# Mutating a nanobody against a DUF3168 protein

The target is a DUF3168 domain-containing protein from Hyphomicrobiales: MSAPSHELVGLATARLRTYAPLTALIGANRVFLRVPDEERPPYVAMGEAVTRRSDVTCRRSTTVDLTVHAYSISSNSLQDVRAIADAVATALHDYPLALPTKRLVTLEHHGERVFYDVDGITGHAVVDFAAIIETP

The starting nanobody, numbered sequentially along its chain: QVQLQESGGGLVQPGGSLRLSCAASGFIDSILAMRWYRQAPGEEREFVAFIDWSSSFRNYADSVKGRFTISRDNGKNTLYLQMNSLKPEDTAVYFCVATFDESNTSWGQGTQVTVSS

Every structure and outcome here is a computed prediction, with no lab measurement behind it.

## Step 1: R35M, F57W

Problem: Do R35M and F57W make the nanobody bind better?

Solution: No, predicted binding is worse. In the starting design, R35 of CDR1 hydrogen-bonds to the backbone of target L99, while F57 of CDR2 rests against target H6, G10, L11 and P100. Methionine cannot donate that bond, and tryptophan may be too bulky, but the variant has no reliable pose to confirm either explanation. The start remains the working design.

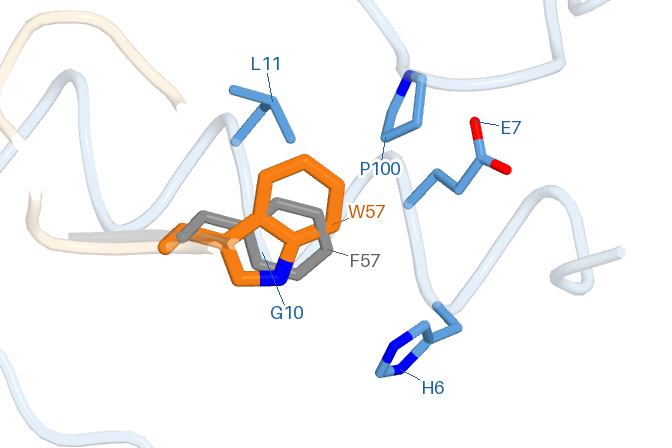
F57W overlaid on the earlier pose, with the old side chain gray, the new one orange, and target H6, E7, G10, L11 and P100 blue. In every panel, a dashed line is a polar contact in that particular model; the discussion ignores those that don't recur across predictions.

## Step 2: R35S, F50Y

Problem: R35S with F50Y would impair recognition of the target. True?

Solution: True, predicted recognition falls sharply, and both are dropped. Serine is probably too short to replace arginine's backbone bond. Binder F50, in CDR2, sits among nonpolar target residues L11, A98, L99 and P100, where an added hydroxyl may lack a partner. The variant's placement is uncertain.

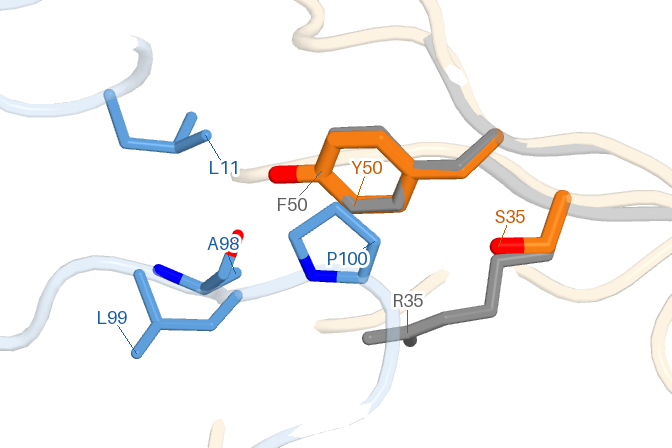
F50Y and R35S overlaid on the earlier pose, beside target L11, A98, L99 and P100.

## Step 3: S55T, F57Y

Problem: Do S55T and F57Y confer improved recognition?

Solution: Yes, predicted recognition improves. Binder S55 has no consistent contact, whereas T55 meets A14 and T18 on a target helix, plausibly through its extra methyl group. Binder Y57 keeps target G10 and L11 and trades H6 and P100 for A14. Although binder N59 loses its hydrogen bond to target S2, the pair seems to fit CDR2 better to the helix. Both join the working design.

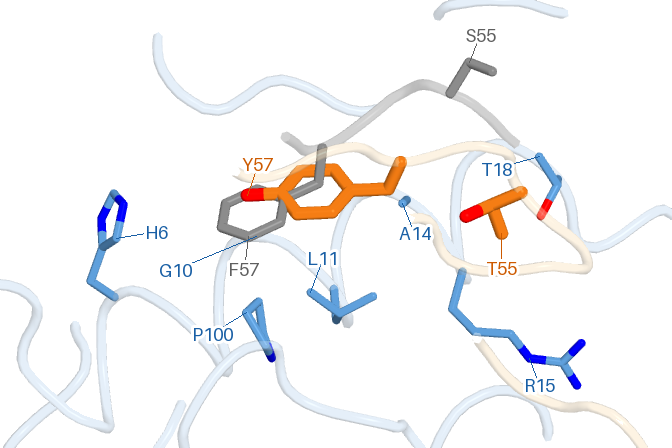
F57Y and S55T with target H6, G10, L11, A14, T18 and P100.

## Step 4: R35W, D52L

Problem: Does the nanobody bind better with R35W and D52L?

Solution: No, it is predicted to bind far worse, so neither stays. Binder R35 now bonds to the backbone of both target L99 and P100, an arrangement rigid tryptophan is unlikely to copy. Binder D52 lies against target L11. Leucine might seem suited to that neighbor, but with two mutations and no dependable pose, its own effect is unknown.

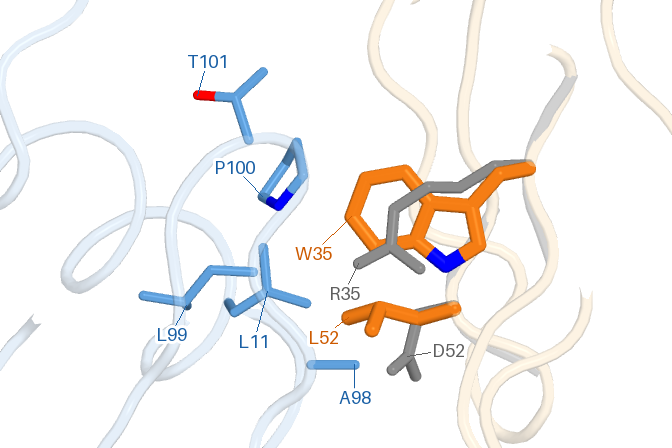
R35W and D52L overlaid on the earlier pose, near target L11 and A98 through T101.

## Step 5: R35Q, Y57R, S103Q

Problem: R35Q, Y57R and S103Q would impair recognition. True?

Solution: True, modelled recognition is greatly impaired, with no trustworthy pose. Glutamine shortens the binder's reach toward the target backbone, and R57 puts a charge where tyrosine covers nonpolar target G10, L11 and A14. Either could hurt. Binder S103, in CDR3, only grazes target R103 beforehand. The working design stands.

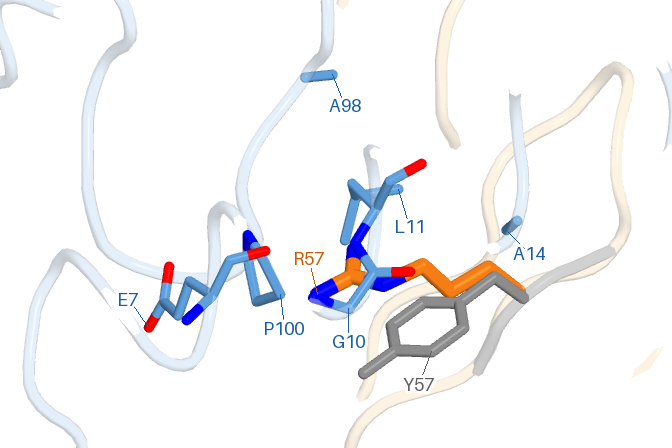
Y57R overlaid on the earlier pose, near target E7, G10, L11 and A14.

## Step 6: R35Y, F50M, S103K

Problem: Do R35Y, F50M and S103K improve recognition?

Solution: No, predicted recognition worsens greatly, and all are discarded. The binder gives up its backbone-binding arginine and the ring lying between target L11 and the A98 to P100 loop. Binder K103 might also repel target R103, though the variant cannot be placed well enough to tell.

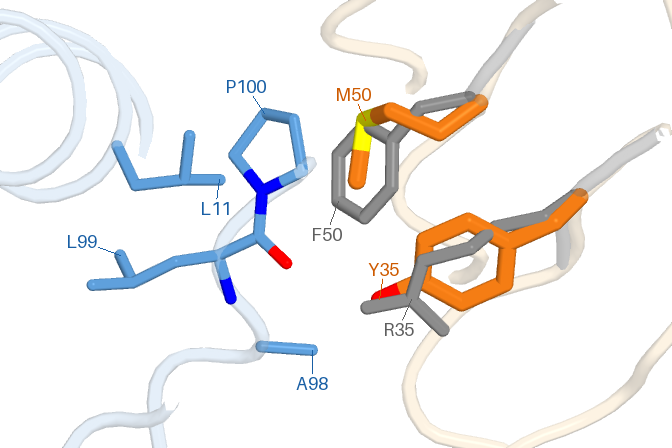
F50M and R35Y overlaid on the earlier pose, beside target L11, A98, L99 and P100.

## Step 7: L32E, W53L, R58T

Problem: Do L32E, W53L and R58T strengthen binding?

Solution: No, computed binding is far weaker, the pose is uncertain, and none is kept. Binder L32 only brushes target P96 and A98, and binder W53 and R58 have no stable contacts, so lost contacts do not explain the drop. One possibility is that glutamate's charge sits poorly near the target's backbone carbonyls.

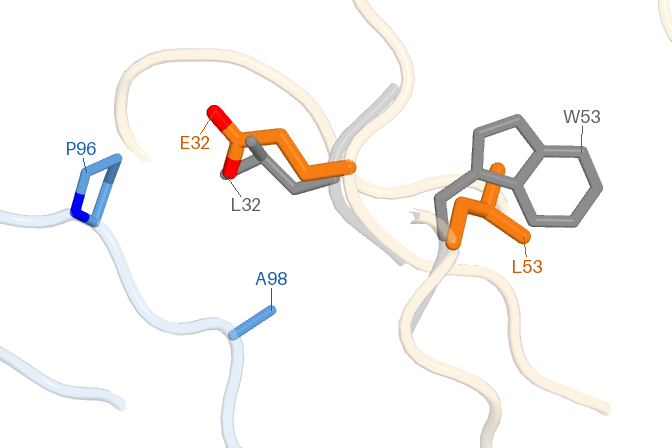
L32E and W53L overlaid on the earlier pose, with target P96 and A98.

## Step 8: T99Q

Problem: T99Q would impair recognition. True?

Solution: Not true; recognition is predicted to improve. This CDR3 position makes only glancing contact with target A98, before and after. Glutamine offers a longer polar side chain, but the contacts do not reveal why it helps. T99Q enters the working design.

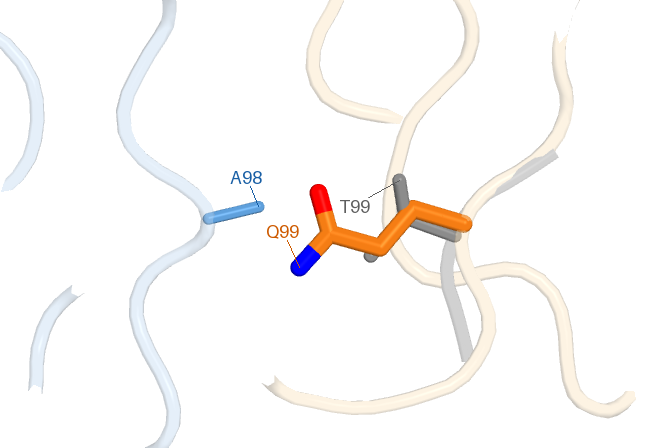
T99Q beside target A98.

## Step 9: T55S, Y57F, S103G

Problem: Do T55S, Y57F and S103G confer improved recognition?

Solution: No, predicted recognition is much worse, with no convincing pose. The first two mutations undo step 3, removing a methyl and a hydroxyl from the binder residues covering target G10, L11, A14 and T18. Binder S103 has no regular contact by now, though glycine could loosen CDR3. The working design is unchanged.

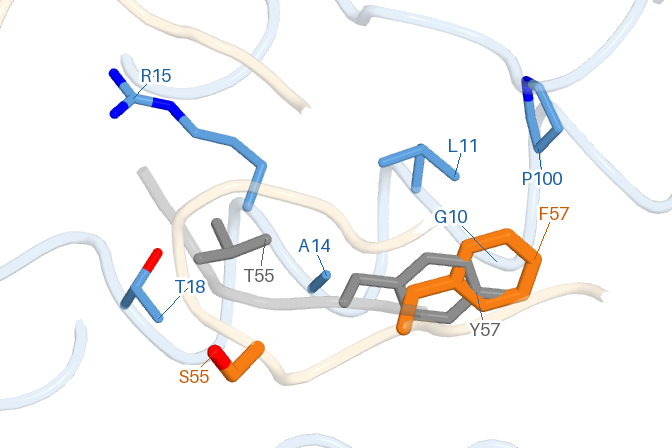
Y57F and T55S with target G10, L11, A14, R15, T18 and P100.

## Step 10: I28T, L32Q, E102R

Problem: Do I28T, L32Q and E102R make the nanobody bind better?

Solution: Yes, predicted binding goes up, and all three are carried forward. Where binder L32 skims the target, Q32 hydrogen-bonds to the backbone of target P96 and nestles against A98. Binder position 28 has no lasting contact either way, and E102R loses a faint touch on target R103 and L104. The new bond is the likeliest contributor, though L32Q is not tested alone.

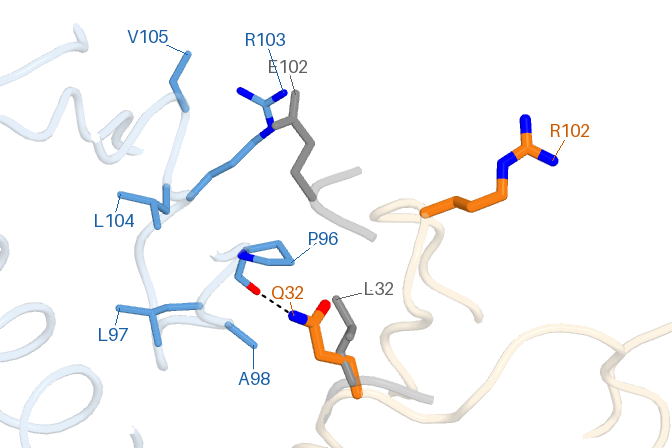
L32Q and E102R with target P96, A98, R103 and L104.

## Step 11: F50L, T55Y

Problem: F50L with T55Y would impair recognition. True?

Solution: True, predicted recognition suffers badly, and the nanobody adopts a different pose. Binder L50 meets target F115 and V118 instead of the patch around L11, while Y55 loses threonine's hold on target A14 and T18. Leucine may underfill the original site, or tyrosine may crowd the helix. Neither is retained.

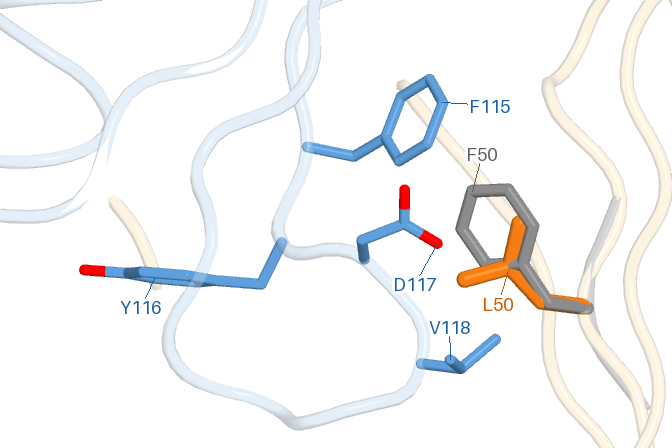
F50L near target F115 through V118, with the earlier binder overlaid on the variant's pose.

## Step 12: Q32T, R35Y, F50Y

Problem: Do Q32T, R35Y and F50Y improve recognition?

Solution: No, modelled recognition declines steeply, and no reliable pose emerges. These mutations replace both binder side chains that bond to the target loop, at P96, L99 and P100, and add a hydroxyl to the ring facing its nonpolar surface. Any of them could contribute, and all are set aside.

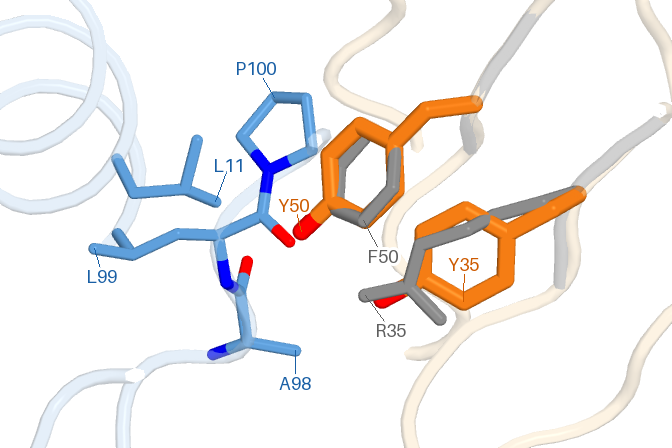
F50Y and R35Y overlaid on the earlier pose, beside target L11, A98, L99 and P100.

## Step 13: T55S

Problem: Does T55S alone strengthen binding?

Solution: No, predicted binding is worse. Binder S55 scarcely reaches target A14 and T18, and a new contact between binder Y57 and target P100 does not compensate. Serine keeps threonine's hydroxyl, so the missing methyl probably supplies useful packing on the helix. T55 stays.

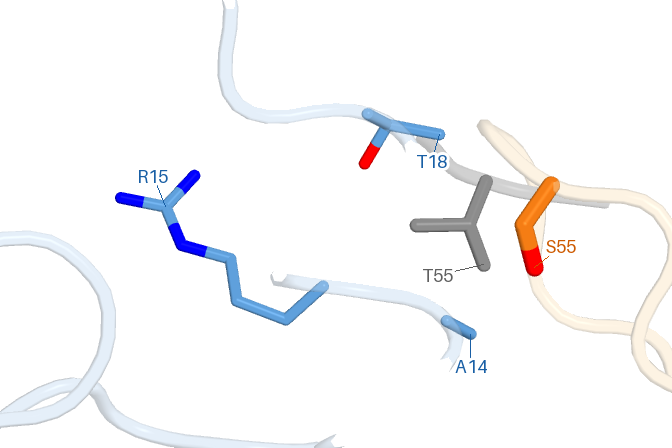
T55S beside target A14, R15 and T18.

## Step 14: W53A, S56N

Problem: W53A with S56N would impair recognition. True?

Solution: Not true; predicted recognition stays about the same. Neither CDR2 position engages the target consistently, before or after, which may be why even losing a large tryptophan is tolerated. The working design keeps W53 and S56.

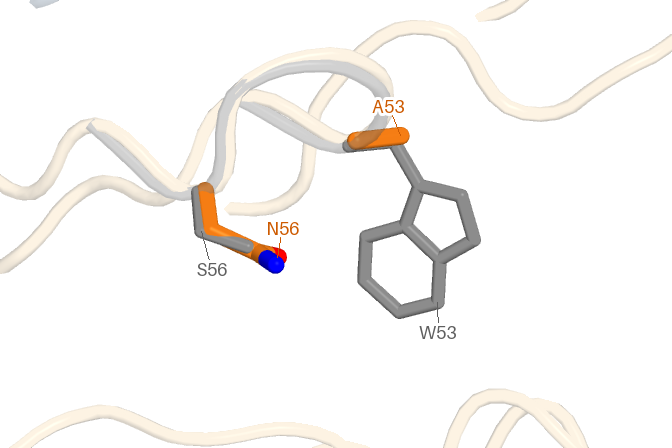
W53A and S56N, with no target residue near enough to draw.

## Step 15: R35Q

Problem: Does R35Q alone confer improved recognition?

Solution: No, predicted recognition is far worse, and the variant has no dependable pose. Glutamine can donate hydrogen bonds, but it is shorter than arginine and uncharged. Binder R35 probably needs its reach and guanidinium group to hold the backbone of target L99 and P100, and it stays in place.

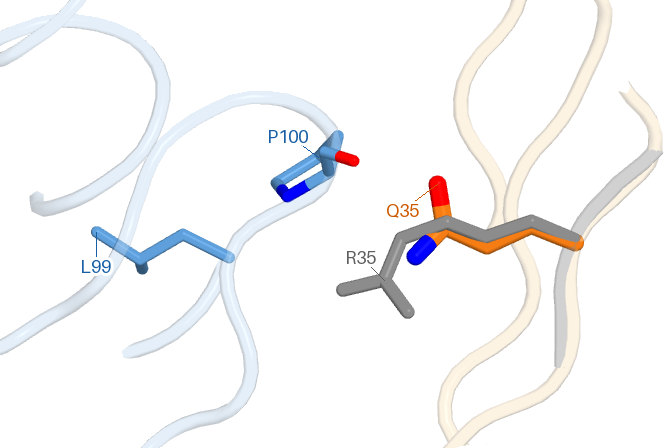
R35Q overlaid on the earlier pose, beside target L99 and P100.

## The final design and what the target wants

The best design comes from step 10 and is predicted to bind far better than the start. It carries I28T, L32Q, S55T, F57Y, T99Q and E102R: QVQLQESGGGLVQPGGSLRLSCAASGFTDSIQAMRWYRQAPGEEREFVAFIDWSTSYRNYADSVKGRFTISRDNGKNTLYLQMNSLKPEDTAVYFCVAQFDRSNTSWGQGTQVTVSS

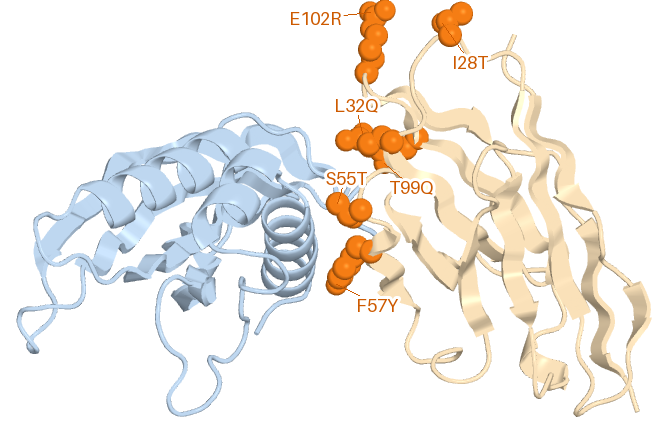
The final complex, with the target pale blue, the binder pale orange, and side chains that differ from the start as orange spheres.

Along the target's P96 to T101 loop, the predictions favor long hydrogen-bond donors that reach the backbone: arginine at binder position 35 and, less certainly, glutamine at 32. Binder F50 bridges this loop and target L11 with a nonpolar ring. Around it, binder F47 meets target P100 and T101, binder N59 meets P100, and binder D52 meets L11.

On the target helix, the predictions favor compact threonine at binder position 55, together with tyrosine at 57. They also favor glutamine at binder position 99, for reasons the contacts leave open.

Above all, they argue against replacing R35, since every variant lacking it fares worse. They also disfavor serine at 55. Replacing F50 or putting a charge at 32 or 57 looks risky too, although those mutations appear only alongside others.